Student: The target is a bulb-type lectin domain-containing protein from Amycolatopsis: MRKTLITRMTAIAALCALLMTPLTTATANAAPARPATYHGHSLFRGDVLGPDDYLDSAGGNFILRMQTDGNLVEYWPGAGWKVCWASNTNGWPGSYATYQGDGNFVVYTSGGEPLWASNTVGGGGSTVDISESLRDYGSLYVGFTSIHYAC

The starting minibinder is: QVEVDPDTQREVVSAALVTILELALQGLDEEEIMRVLEEEGIAEAFADNGFSEEELRQKIRRAL

A model of the two together, with the target as the first chain:
Amino acid sequence: MRKTLITRMTAIAALCALLMTPLTTATANAAPARPATYHGHSLFRGDVLGPDDYLDSAGGNFILRMQTDGNLVEYWPGAGWKVCWASNTNGWPGSYATYQGDGNFVVYTSGGEPLWASNTVGGGGSTVDISESLRDYGSLYVGFTSIHYAC
Amino acid sequence: QVEVDPDTQREVVSAALVTILELALQGLDEEEIMRVLEEEGIAEAFADNGFSEEELRQKIRRAL
């Protein structure tokens, strides 16, 4: 008899609390805004668009941006920054988008709750990217699936 | 199918996209672009890194 499952936690690195000592050598930085990462022309399976990250189309005519407000937005800068498409997930700062190994493209809150999905589980293809073809100029693709047609 | 290095995959796709866009701007069609990519070894690199011919053709079409 005995069944004690004690999950010992790791040692907690207690970080010093911010003090009201602006003269200390430890400049207490507000957590620095993470620099935006440019992901090139493609987001691969397993890749993450973190807050403020972006990719563009191969010709540079369209931008997909994971905004810091939590909205995932495709823009056309050359057309006055027209919004081509949006996930409409604004209001969740710190959200991120990921192209998953299962083929789904998902926007999550910083806490890991799904806000939006392309619904492409089991779909073909290896990249999220944007069409430069005049036939569907600005279409956003998740693998082989267009999630909106043309800008 | 093959076990591939993600950094190599990214390099291969980037090189293909640059070449495809250059050829599309010269007015080549899909089959002409495919022939150039085959001749330059880009199509073989694509396949060696786990990408299908259909995926390469999709990238061509998204530039035309």

Tutor: Every structure and outcome here is a prediction of how well the two fit together, and none has been checked by experiment.

Student: What does L17H+R61T do?

Tutor: The modelled interaction gets weaker. Leu17, in the binder's first helix, rests against the target's His41, whereas histidine only grazes His41 and Ser42. Position 61, in the fourth helix, is peripheral with either side chain. Losing the leucine's hydrophobic contact is a plausible cause, though the mutations are not separated.

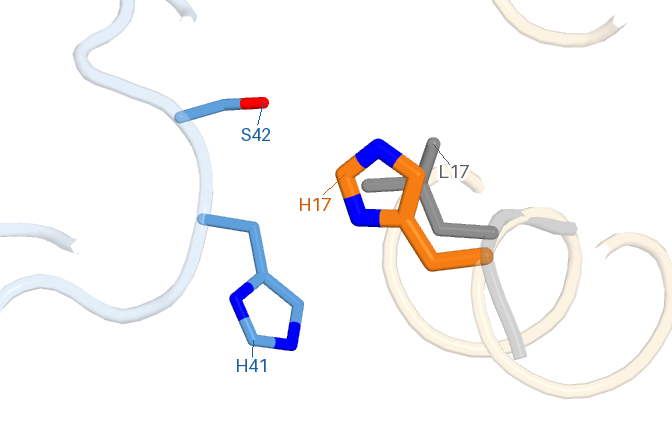
L17H beside target His41 and Ser42, with the old side chain gray, the new one orange and target residues blue. Each close-up shows one of several predicted models, with close polar atoms joined by dashes; the text counts only contacts that most of the models share.

Student: And E55Q+A63L, both in the fourth helix?

Tutor: The calculation strongly disfavors it. The binder's Glu55 lies against target Gly125, Ser126 and Phe144, hydrogen bonding to Ser126's backbone and side chain, while Ala63 only skims the target. The variant has no reliable placement, so either removing the charge or adding bulk could be responsible.

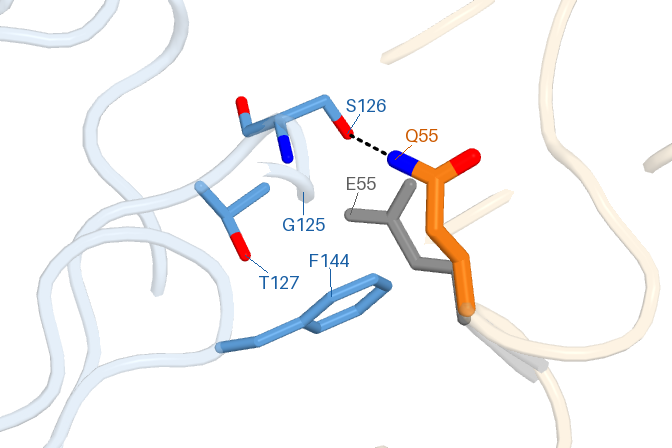
E55Q with target Gly125, Ser126, Thr127 and Phe144.

Student: What about E55N alone?

Tutor: The modelled interaction becomes much weaker. Asparagine still reaches target Phe144 and the Ser126 side chain, but loses the backbone hydrogen bond and the fit against Gly125. A carboxylate accepts hydrogen bonds through both oxygens, which may suit this loop better than an amide does.

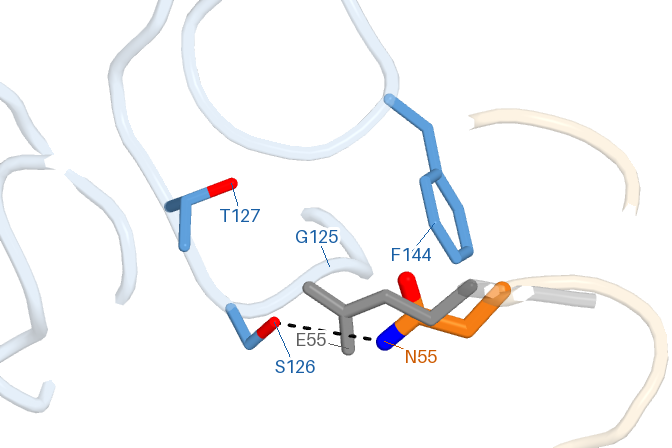
E55N near target Gly125, Ser126, Thr127 and Phe144.

Student: How does V13L+R61H fare?

Tutor: It is disfavored by the calculation. Leucine meets target Phe44 from the first helix, as valine does, and His61 stays marginal. Elsewhere, the binder's Gln9 gains contact with Phe44, but its Phe51 leaves target Ser126 and its Arg62 loses backbone pairing with target Glu132 and Ser133. The larger leucine may shift the binder, though it is not tested alone.

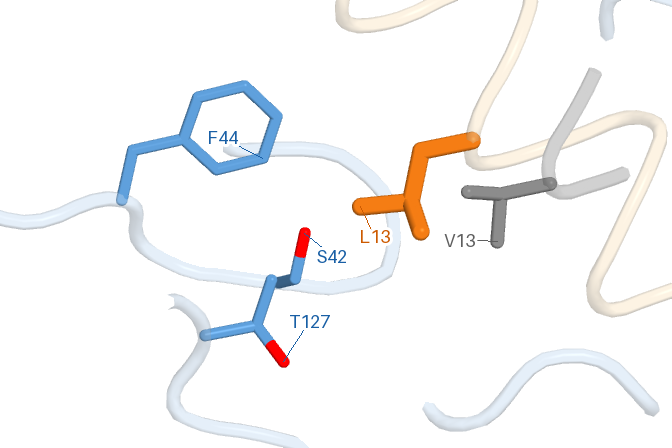
V13L with target Ser42, Phe44 and Thr127.

Student: What happens with R10H?

Tutor: The modelled interaction is essentially unchanged, and the starting design remains the incumbent. Arg10, in the first helix, lies against target Phe44 and forms a salt bridge with Asp47. Histidine keeps the Phe44 contact and instead hydrogen bonds to the target's His39 backbone, with some rearrangement around binder Arg62. That salt bridge appears replaceable.

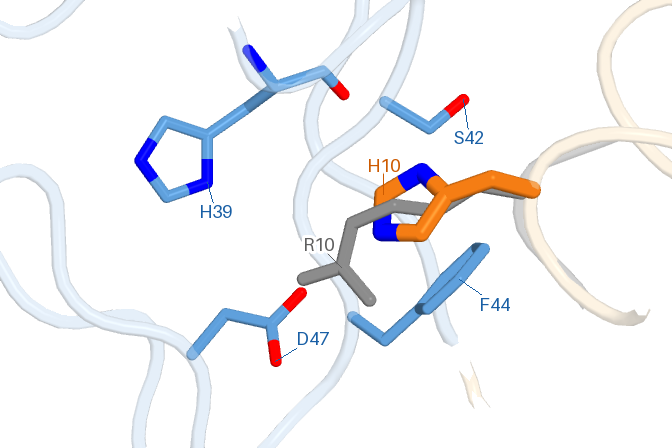
R10H, with the old binder laid onto the new pose, near target His39, Ser42, Phe44 and Asp47.

Student: And E55D+K59T?

Tutor: The calculation disfavors it heavily. In the incumbent, Lys59 of the fourth helix hydrogen bonds to target Thr127 and pairs with Asp129. Threonine is short and uncharged, so probably cannot do the same. But the acid at 55 also shortens, and without a dependable pose the effects cannot be disentangled.

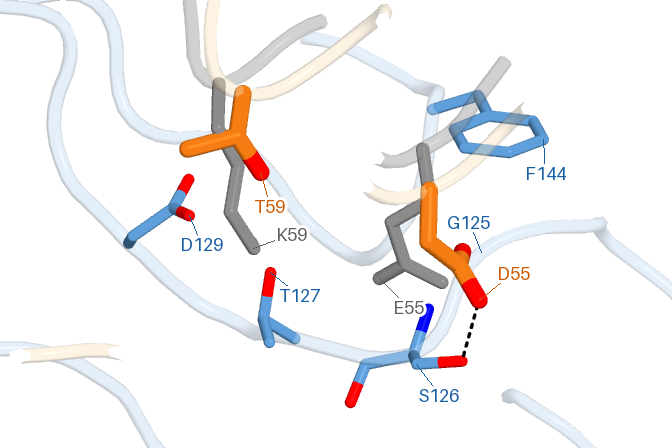
E55D+K59T with target Gly125, Ser126, Thr127, Asp129 and Phe144.

Student: What does K59R do?

Tutor: It makes the modelled interaction far weaker. Arginine retains the bonds to target Thr127 and Asp129, yet binder Glu54 loses target Phe144, and binder Arg62 loses target Ser131 and its backbone pairing with Glu132. Perhaps the bulkier guanidinium group displaces its neighbors. Keeping the charge is not enough.

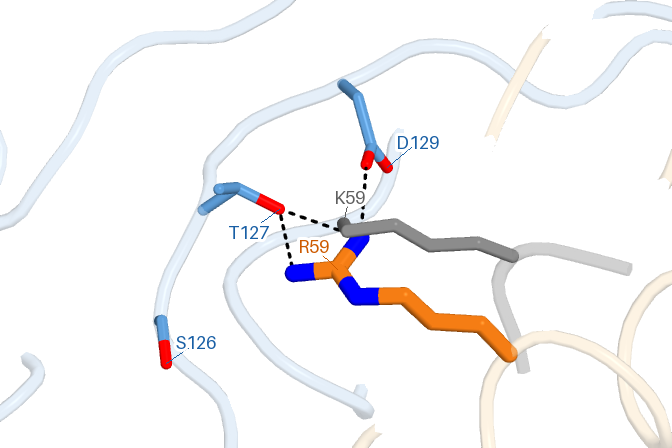
K59R beside target Ser126, Thr127 and Asp129.

Student: How about P6A+L25E?

Tutor: The modelled interaction gets stronger, making this the incumbent. Both positions are in the first helix, and neither touches the target consistently before or after, so contacts do not explain the gain. Alanine generally suits helices and glutamate suits exposed surfaces, so the benefit might lie within the binder.

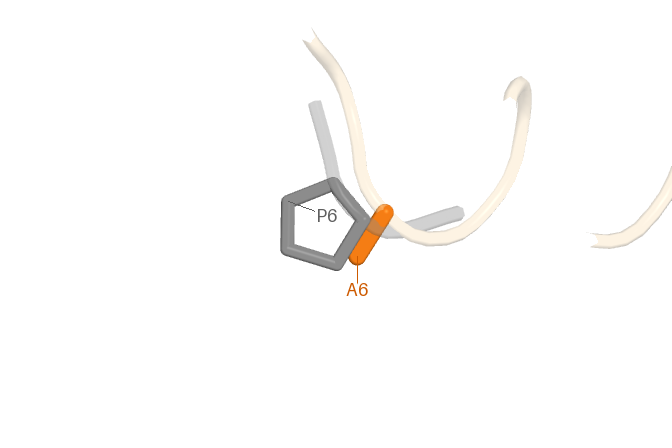
P6A, with no target residue close enough to draw.

Student: And E55L+R62A?

Tutor: This variant is sharply disfavored by the calculation, and its placement is uncertain. Leucine cannot reproduce Glu55's side-chain hydrogen bonds. Arg62, near the fourth helix's end, lies against target Ser131 and Tyr141, pairs with Asp129 and bonds to the Gly143 backbone, all probably beyond alanine's reach. Either loss could matter.

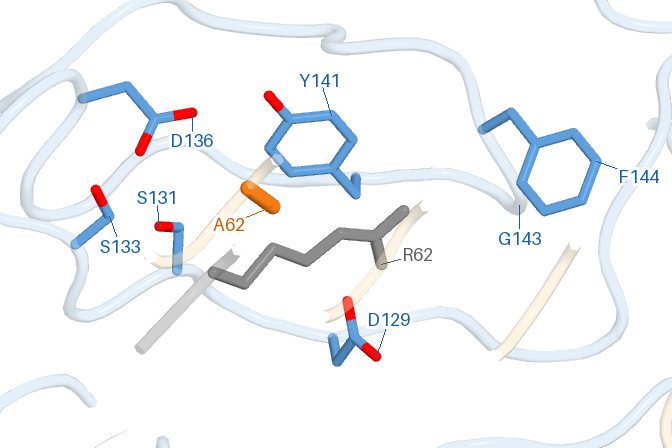
R62A among target Asp129, Ser131, Ser133, Tyr141 and Gly143.

Student: What comes of E54S+E55D?

Tutor: A much weaker modelled interaction. Serine at 54, in the fourth helix, still touches target Phe144. Asp55 preserves the hydrogen bonding to target Ser126 but loses contact with Gly125 and Phe144. Shortening both neighbors may leave Phe144 poorly covered, though neither can be blamed individually.

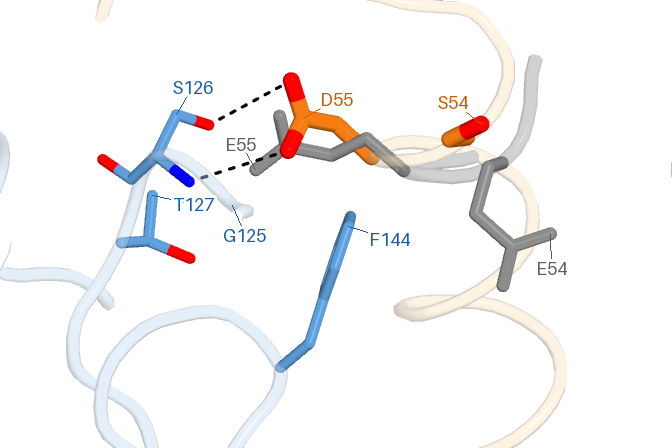
E54S+E55D with target Gly125, Ser126, Thr127 and Phe144.

Student: What about R62H?

Tutor: The calculation favors it, and it becomes the incumbent. Histidine keeps the contacts with target Ser131 and Tyr141 and the backbone pairing with Glu132 and Ser133. The Asp129 salt bridge goes, and binder Gln58 takes over the hydrogen bond to the target's Gly143 backbone. A compact ring may fit here better than a long, charged chain.

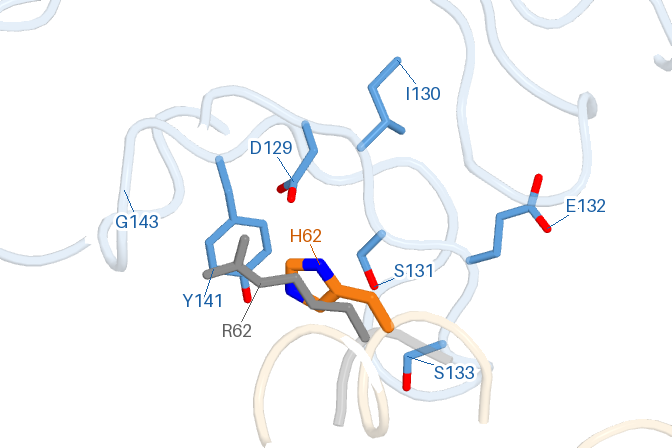
R62H among target Asp129, Ser131, Glu132, Ser133, Tyr141 and Gly143.

Student: And V13A+K59A?

Tutor: The modelled interaction weakens drastically, with no trustworthy pose. Alanine offers target Phe44 less hydrophobic surface than valine, and at 59 it has no amine for target Thr127 and Asp129. Both are plausible causes.

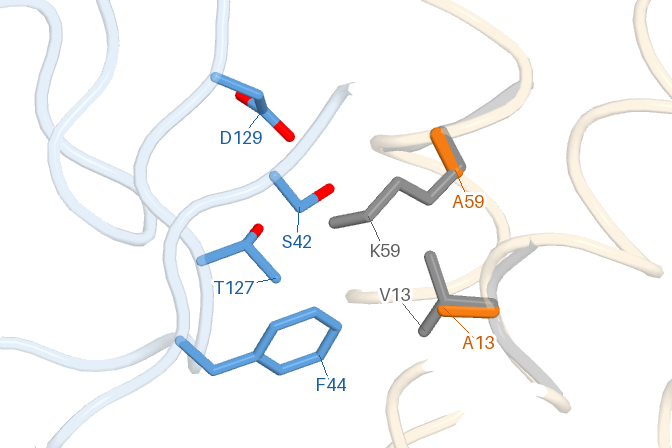
V13A+K59A, laid onto the earlier design's pose, with target Ser42, Phe44, Thr127 and Asp129.

Student: How does Q58E+H62R compare?

Tutor: The calculation disfavors it. Arg62 recovers its bonds to target Asp129 and Gly143. Glu58, in the fourth helix, stays against target Phe144 but loses its Gly143 hydrogen bond, as expected if glutamine's amide donates to a backbone carbonyl. Undoing the favorable histidine might alone explain the result.

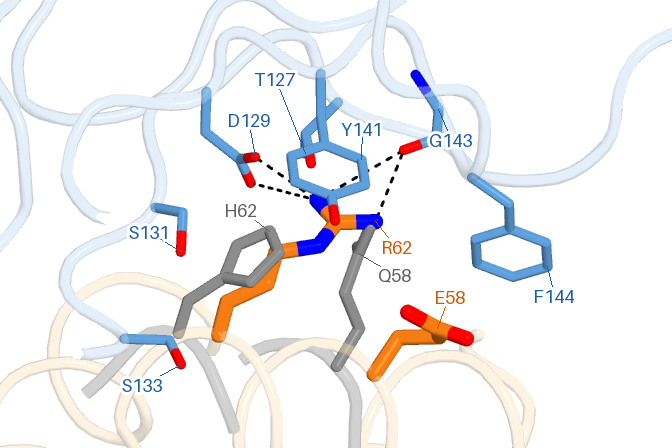
Q58E+H62R with target Asp129, Ser131, Tyr141, Gly143 and Phe144.

Student: What does R10E+E55D do?

Tutor: The modelled interaction strengthens, so both mutations join the incumbent. Glu10 stays against target Phe44 without the Asp47 salt bridge. Asp55 gives up target Gly125 but keeps Phe144 and the hydrogen bonds to Ser126. Binder Gln9 now meets Phe44, and binder Lys59 gains a hydrogen bond to target Ser42. E55D also appears in the earlier disfavored pairs, so its value may depend on context, and neither mutation earns sole credit.

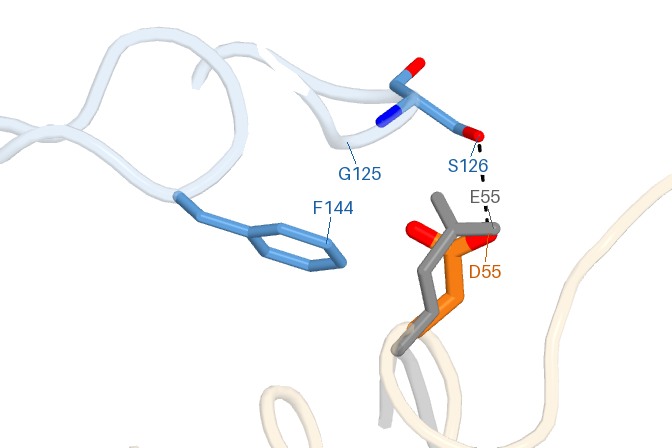
E55D beside target Gly125, Ser126 and Phe144.

Student: And K59A+R61E?

Tutor: It is strongly disfavored by the calculation, which cannot place it with confidence. Alanine removes the amine linking target Ser42, Thr127 and Asp129. Since Arg61 only brushes target Ser133 and Arg135, losing lysine is the likelier cause, although the charge reversal could contribute.

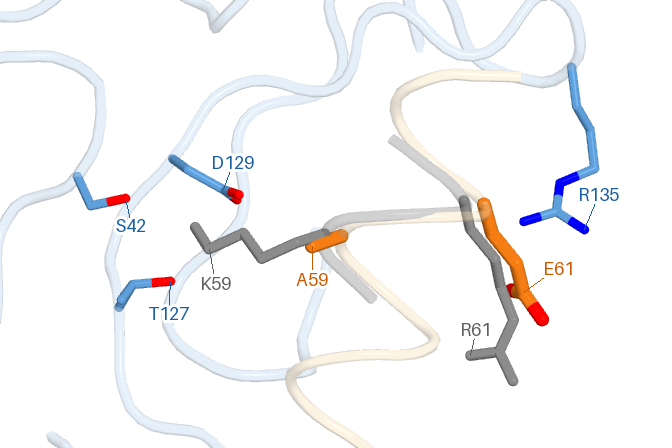
K59A+R61E, laid onto the earlier design's pose, with target Ser42, Thr127, Asp129 and Arg135.

Student: What about Q9H+K59Q?

Tutor: The modelled interaction gets weaker. Histidine, in the first helix, keeps glutamine's contact with target Phe44. Gln59 still hydrogen bonds to target Thr127 but loses Ser42 and the Asp129 salt bridge, suggesting that a neutral side chain only partly replaces lysine.

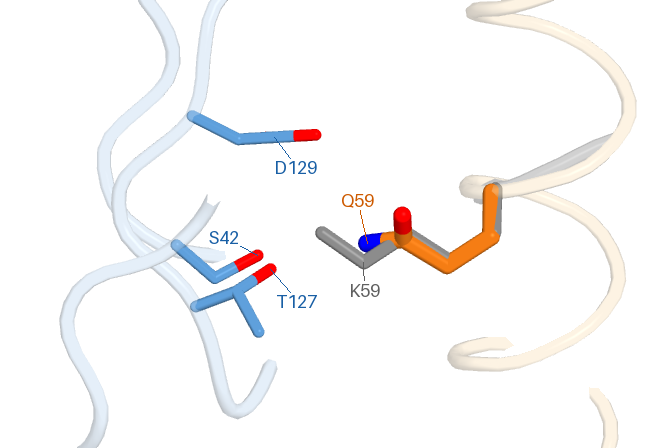
K59Q near target Ser42, Thr127 and Asp129.

Student: And E10I+E54D?

Tutor: The calculation disfavors it by a wide margin. Ile10 still touches target Phe44, and Asp54 still touches target Phe144, so the contacts leave the drop unexplained. Both residues are poorer helix formers than glutamate, which might matter.

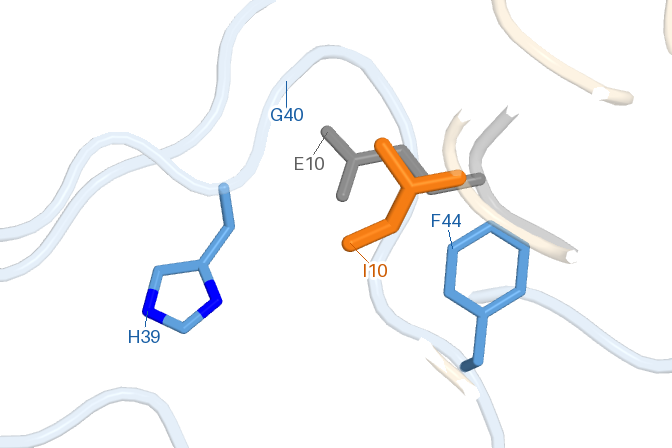
E10I with target His39, Gly40 and Phe44.

Student: Which design is best overall?

Tutor: The one carrying P6A+R10E+L25E+E55D+R62H, whose confidently modelled interaction is far stronger than the starting design's: QVEVDADTQEEVVSAALVTILELAEQGLDEEEIMRVLEEEGIAEAFADNGFSEEDLRQKIRHAL

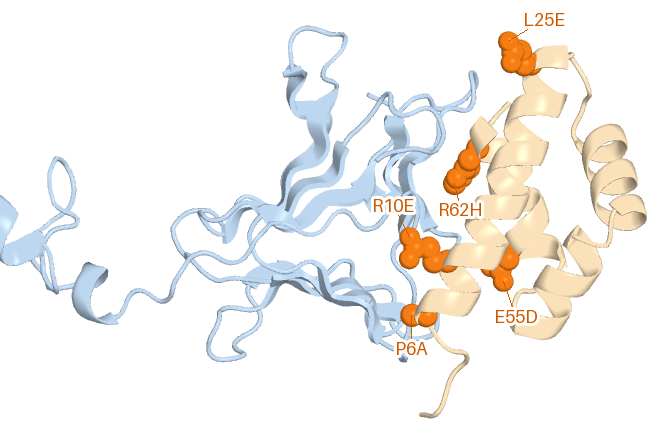
The final complex, with the target pale blue, the binder pale orange and side chains that differ from the start as orange spheres.

Student: So what does this target want from a binder?

Tutor: The predictions favor a fourth helix with precisely placed polar groups. Position 55 suits an acid that hydrogen bonds to target Ser126. Position 59 suits lysine, reaching target Ser42, Thr127 and Asp129. Histidine is preferred over arginine at 62, where it lies against target Ser131 and Tyr141 and, in the final design, hydrogen bonds to Asp129. Binder Glu54 and Gln58 cover target Phe144, with the glutamine also bonding to Gly143.

Binder Gln9, Glu10, Val13 and the loop residue Phe51 gather around target Phe44, while the hydrophobic Leu17 and Leu21 cover target His41 and Ala58. Position 10 needs no positive charge.

The predictions argue against neutral residues at 55 and against replacing Lys59, even with arginine. Resizing Val13, making Leu17 polar and shortening Glu54 also look risky, though those changes appear only alongside other mutations.